# A nanobody against an Imm33-like domain-containing protein

A methionine on one strand of the target, an Imm33-like domain-containing protein, offers this nanobody a greasy foothold. The site also includes a group of aromatic side chains and a loop rich in acids.

Target sequence: MQEFIEEQKLLCEEFDSAYIKVNADDEVAIAVQTLDREPIVGIRKKVEAGSKVAWYIYGGELDEGEENLFEIVTITQLLEIFPDVMPYLALEEGFRFMIDQDDYEDVWKADS

Starting nanobody: QVQLVESGGGLVQAGGSLRLSCTASGRTDSIDLVAWFRQAPGKERDRVSAIAWGGRYIWYHDSVKGRFTISRDNAKNTVYLQMNSLKPEDTAVYYCAASGIDLDRPFAPAYYWGQGTQVTVSS

Every structure and binding outcome here is computed, and none is measured. Numbering is sequential along each chain rather than following an antibody scheme.

That methionine is target M98, which binder L33, A52 and Y57 all touch at the start. CDR2 makes backbone hydrogen bonds nearby, while CDR3 spans the target's aromatics Y56, Y58 and F70 and its acidic loop, E61 to E64. Each trial modifies the working design, meaning the best one so far.

## The acidic loop and the strands around target M98

Trial 1 swaps S to D at position 99 in CDR3, and computed binding goes down. The serine rests against target E61 and hydrogen bonds to the backbone of L62. Aspartate keeps that bond but puts a negative charge beside E61. A larger side chain may be awkward here, especially an acidic one.

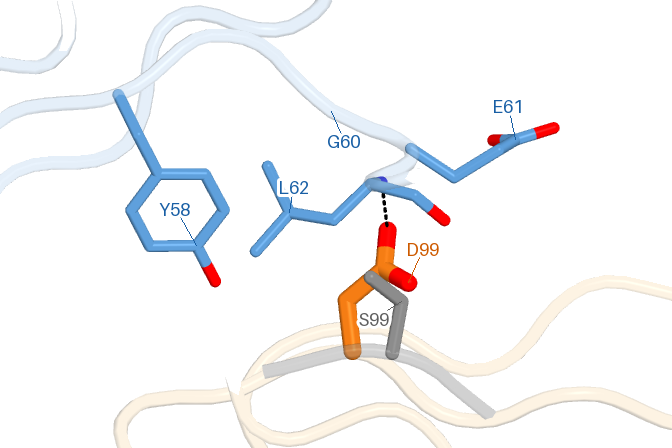
S to D at position 99, with the old side chain gray, the new one orange, and target Y58, G60, E61 and L62 blue. Throughout, dashed lines are the polar contacts of just the one model drawn; the text goes by what most predictions agree on, which may be fewer bonds.

In trial 2, Y to L at position 57 in CDR2 is expected to hurt. Leucine still covers target P39 and M98, but loses the tyrosine's packing and backbone hydrogen bond with target Y104. Binder R56 loses its bond to Y104 too, so the ring probably helps seat this stretch of backbone.

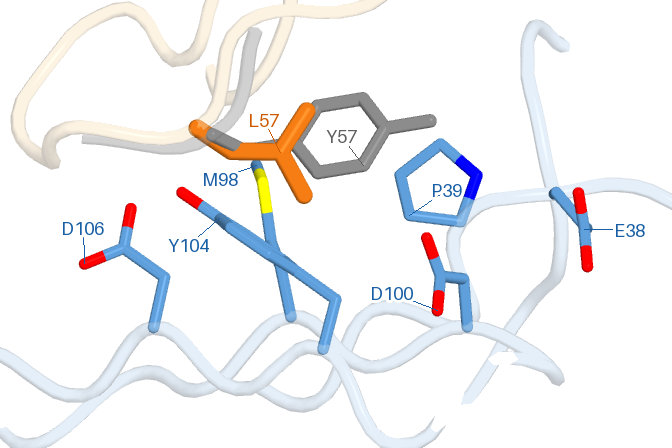
Y to L at position 57, among target P39, M98, Y104 and D106.

Trial 3 combines A to S at position 52 in CDR2 with S to D at position 99, and computed binding goes down sharply. The original residues touch target M98 and the acidic loop, respectively. The variant cannot be placed reliably on the target, leaving no new contacts to interpret.

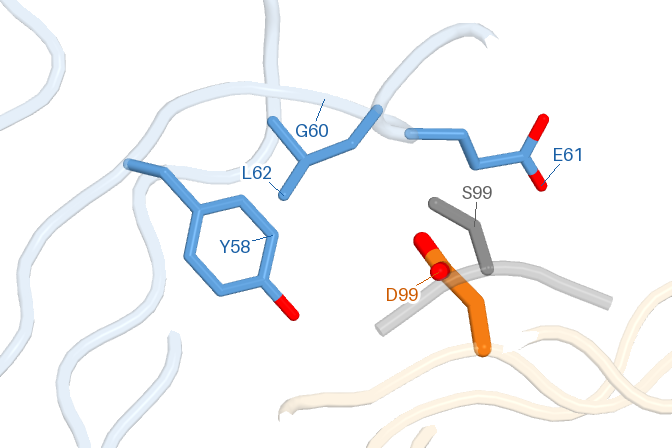
S to D at position 99, one of the paired swaps, near target E61 and L62.

Trial 4, G to F at position 55 in CDR2, is predicted to diminish binding. Glycine only grazes target D106 and W108, whereas phenylalanine lies against both, plus R96, F97 and M98. However, binder G54 loses its backbone hydrogen bond to W108, and binder Y57 comes off M98. The added bulk seems to displace useful contacts.

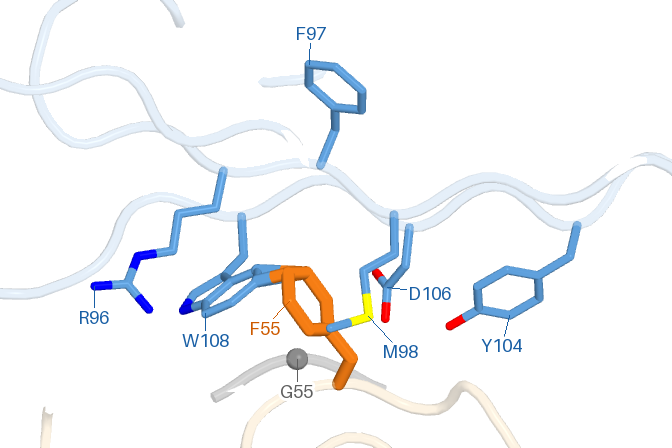
G to F at position 55, facing target R96, F97, M98, D106 and W108.

Trial 5 makes two swaps, G to I at position 55 and Y to F at position 111 in CDR3, which together are expected to hurt. Phenylalanine keeps the tyrosine's contacts with target L62, D63 and E64. Isoleucine presses on target M98, D106 and W108, while binder L33 leaves M98 and CDR2 loses backbone bonds. Crowding at 55 is plausible again, though neither swap is isolated.

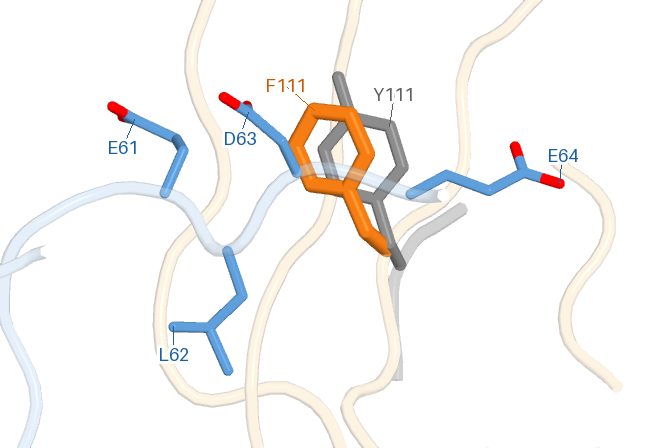
Y to F at position 111, alongside target E61, L62, D63 and E64.

Trial 6 takes A to S at position 52 alone, and computed binding goes down. Serine keeps the alanine's contact with target M98, reaches W108 and hydrogen bonds to D106. Meanwhile, CDR2 gains a backbone bond to D106 but loses those to target Y104 and W108. The hydroxyl may pull the loop into a poorer arrangement.

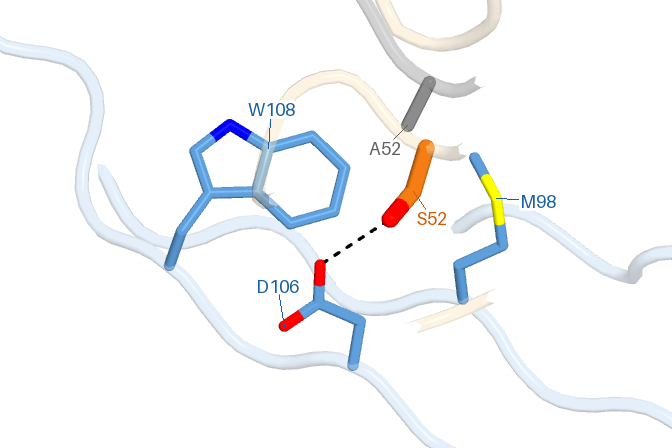
A to S at position 52, near target M98, D106 and W108.

In trial 7, D to I at position 32 in CDR1 plus Y to R at position 57 is predicted to diminish binding. Arginine keeps the tyrosine's packing partners and adds a salt bridge to target D100. Isoleucine touches target I43, R96 and W108, but gives up the aspartate's salt bridge to R96 and hydrogen bond to target Y58. Binder L33 also loses its packing. Either swap could be responsible, and the starting nanobody remains the working design.

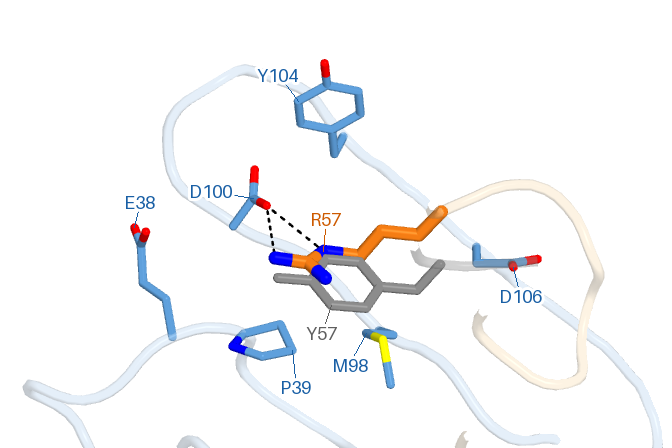
Y to R at position 57, with target P39, M98, D100, Y104 and D106.

## Around the acidic loop and target K45

Trial 8 swaps Y to R at position 111, and computed binding goes up. Where tyrosine lies along target L62, D63 and E64, arginine leans on E61 and forms a salt bridge with D63. A positive charge probably suits this cluster of acids better than a neutral ring does. Elsewhere, binder D102 gains a backbone hydrogen bond to target K45, although bonds to target Y58 and W108 disappear. R111 joins the working design.

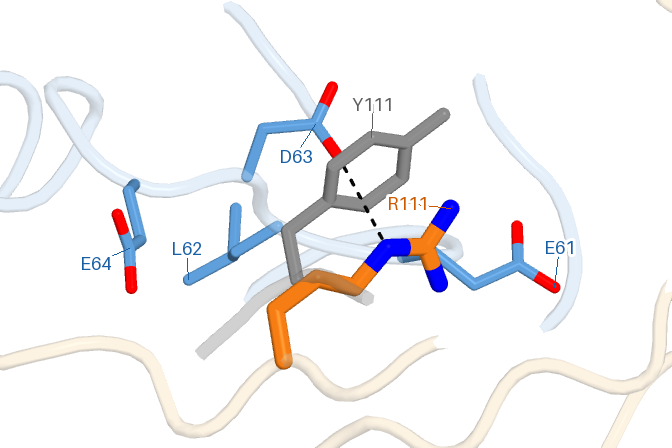
Y to R at position 111, alongside target E61, L62, D63 and E64.

Trial 9, P to L at position 106 in CDR3, is expected to hurt. Proline only brushes target K45 and Y56, and leucine finds no lasting partner. The bond from binder D102 to K45 is lost, suggesting that proline's rigid ring helps shape the loop.

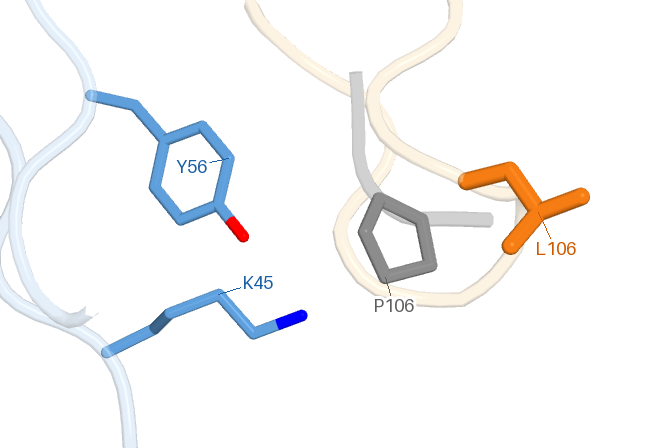
P to L at position 106, near target K45 and Y56.

With A to G at position 50 in CDR2, trial 10 sends computed binding down. Neither residue holds a contact with the target, yet binder R47 loses its hydrogen bond to the backbone of target E38, and binder D102 loses its bond to target K45. The alanine may support the binding surface from within the nanobody.

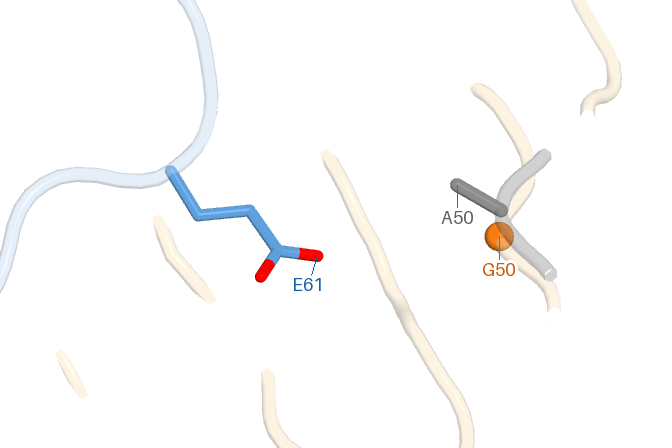
A to G at position 50, shown with target E61.

## Target R96, the aromatic patch and their surroundings

Trial 11 pairs D to E at position 32 with A to S at position 110 in CDR3, and is predicted to boost binding. Glutamate keeps the aspartate's packing against target I43 and R96, along with the R96 salt bridge. Serine just skims target L62, D63 and E64, where alanine has no stable contact. These small differences do not explain the gain or show which swap supplies it. Both are carried forward.

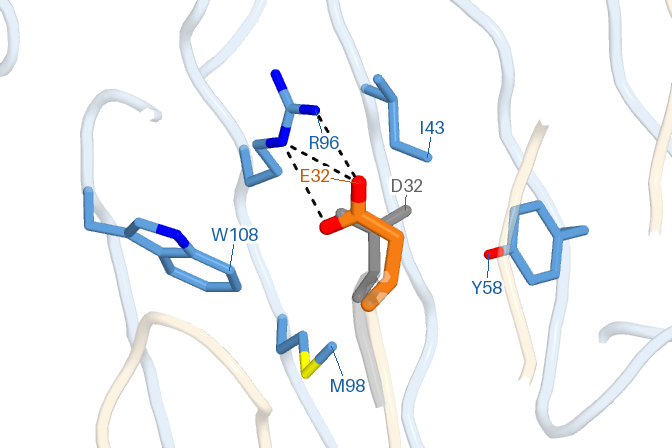
D to E at position 32, among target I43, Y58, R96, M98 and W108.

In trial 12, F to Y at position 107 in CDR3 leaves computed binding about level. Both rings sit against target A29, Y56 and F70, though tyrosine loses touch with I72. The patch seems to tolerate a hydroxyl without rewarding it, and the working design keeps F107.

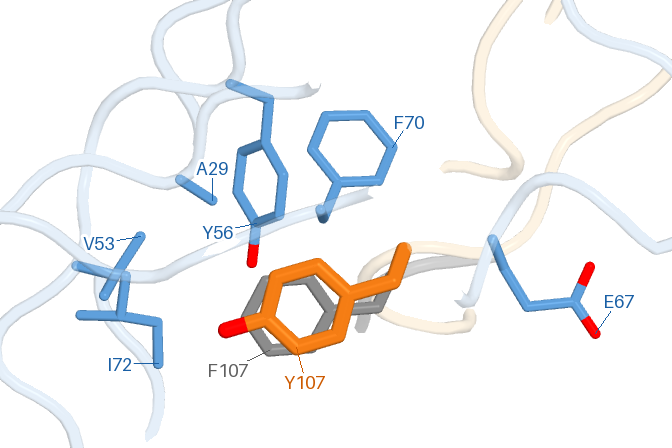
F to Y at position 107, facing target A29, Y56, F70 and I72.

Trial 13, G to Y at position 54 in CDR2, is predicted to diminish binding. Tyrosine turns a glancing contact with target W108 into real packing, and binder L103 gains a backbone bond to target K45, so the contacts do not explain the result. Glycine may allow a backbone shape that other residues find costly.

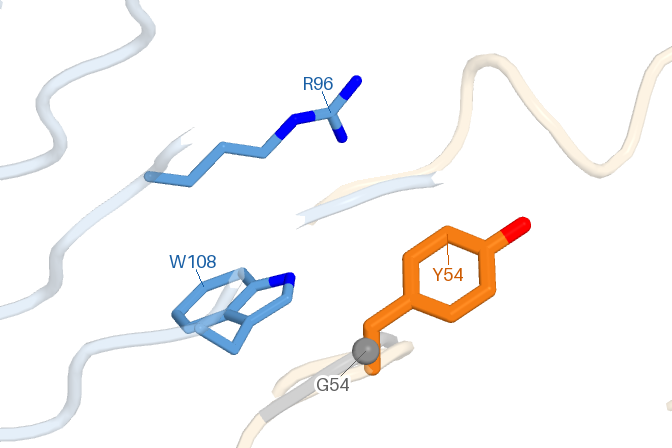
G to Y at position 54, near target R96 and W108.

Trial 14 swaps S to T at position 99, which is expected to hurt. Both residues touch target E61, and binder R47 now packs against it as well. No lost contact accounts for the drop, but together with the aspartate result it suggests little room beyond a serine.

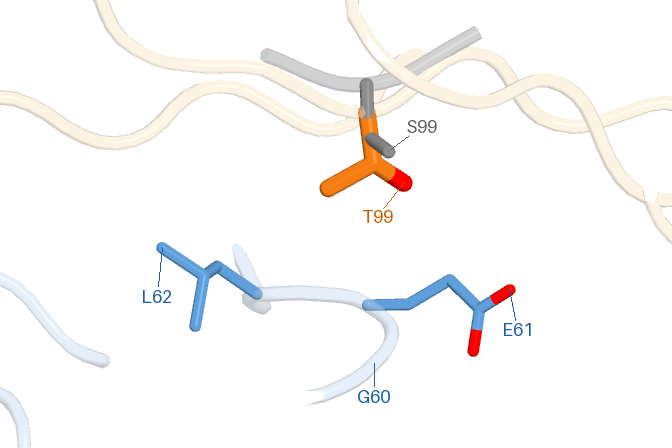
S to T at position 99, beside target G60, E61 and L62.

## The target's D106 strand and acidic rim

Trial 15 makes R to H at position 56 in CDR2, and computed binding is essentially unchanged. Histidine keeps the backbone hydrogen bonds to target Y104 and D106 but drops the salt bridge with D106. The backbone therefore seems to matter more here than the charge. The working design retains R56.

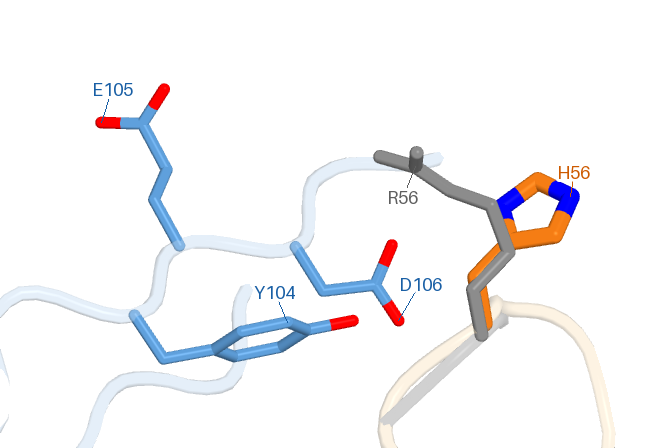
R to H at position 56, alongside target Y104, E105 and D106.

For trial 16, P to N at position 109 in CDR3 is predicted to diminish binding. Asparagine touches target L62 and E67 just as proline does, and CDR3 even adds packing elsewhere. The contacts offer no clear cause, though lost loop rigidity is a reasonable guess.

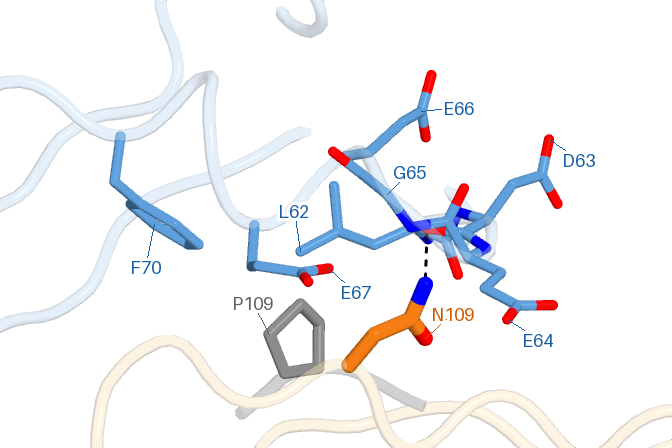
P to N at position 109, near target L62, E67 and F70.

Trial 17 combines Y to H at position 57 with S to N at position 99, and is expected to hurt badly. The nanobody shifts on the target. Histidine contacts target D106 and W108 but abandons the tyrosine's place on P39, M98 and Y104. Asparagine leaves target E61 and scarcely reaches Y58 and L62, while binder R47 ends up near the like charge of target R37. Both positions are sensitive in earlier trials, so disturbing them together may unseat the pose.

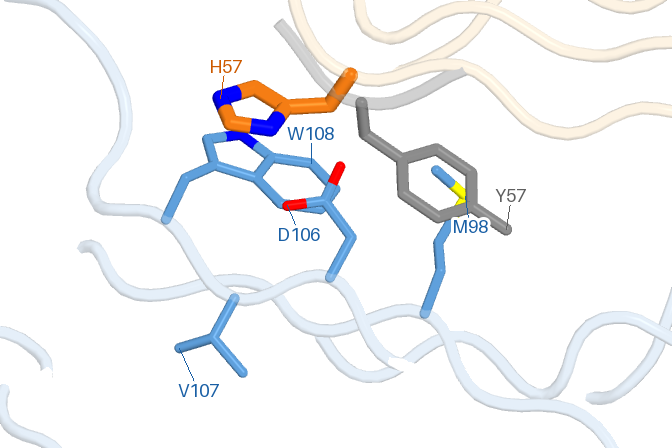
Y to H at position 57, with the old binder laid onto the new pose beside target M98, D106, V107 and W108.

Trial 18 swaps G to N at position 54, and computed binding goes down. In place of glycine's light touch on target W108, asparagine hydrogen bonds to D106. Binder R56 loses its backbone bonds to target Y104 and D106, and binder L33 leaves target M98. As with tyrosine, a side chain here may disturb the loop's preferred shape.

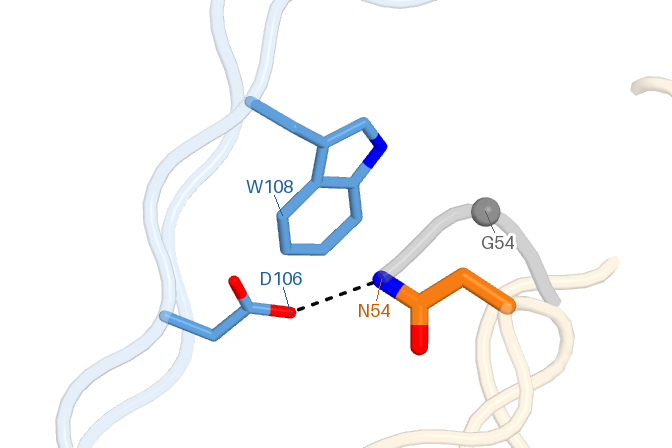
G to N at position 54, near target D106 and W108.

## The patch around target Y56 and Y58

In trial 19, I to M at position 101 in CDR3 is expected to help. Methionine keeps the isoleucine's contacts with target I43, Y58 and F70 and also reaches Y56. Its longer, unbranched chain probably fits better among these rings, and sulfur often packs well against aromatics. Binder P106 and P109 also gain contacts with target E48 and F70, respectively. The swap is kept.

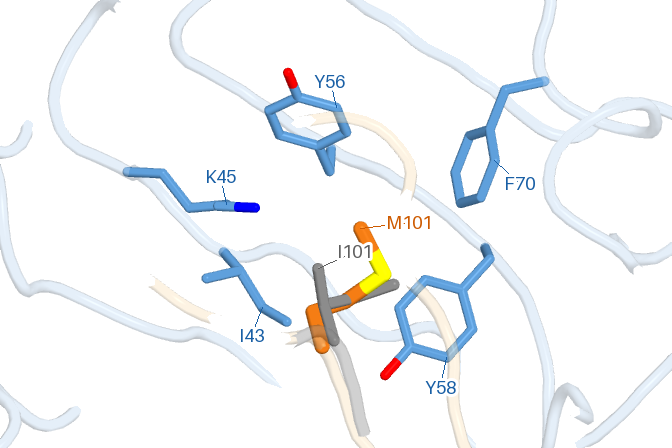
I to M at position 101, among target I43, K45, Y56, Y58 and F70.

## The whole interface

The best design overall carries D to E at position 32, I to M at position 101, A to S at position 110 and Y to R at position 111. Its computed binding is far better than that of the start, and its interface is predicted with confidence.

Final nanobody: QVQLVESGGGLVQAGGSLRLSCTASGRTDSIELVAWFRQAPGKERDRVSAIAWGGRYIWYHDSVKGRFTISRDNAKNTVYLQMNSLKPEDTAVYYCAASGMDLDRPFAPSRYWGQGTQVTVSS

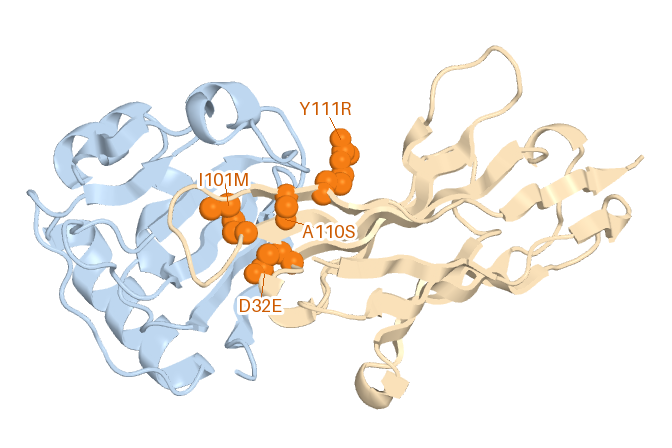
The final complex, with the target pale blue, the binder pale orange and the side chains that differ from the start as orange spheres.

The predictions favor complementary charges around a hydrophobic center. That means an acid at binder position 32 facing target R96 (glutamate, tested only alongside S110), with binder R47 and R111 pairing with target E61 and D63. The aromatic patch favors a flexible methionine at binder position 101 and accepts either F or Y at 107. Binder L33, A52 and Y57 cover target M98, while the backbone at binder positions 56 and 57 bonds to target D106, with R or H serving about equally at 56.

They also favor keeping the binder's small or shape-setting residues: A50, G54, G55, S99, P106 and P109. The changes to avoid are bulk at the CDR2 glycines, a hydroxyl at 52, replacing the tyrosine at 57, and a larger or acidic residue at 99. In these models, a new contact near target M98 tends not to pay when it costs CDR2 its existing backbone hydrogen bonds.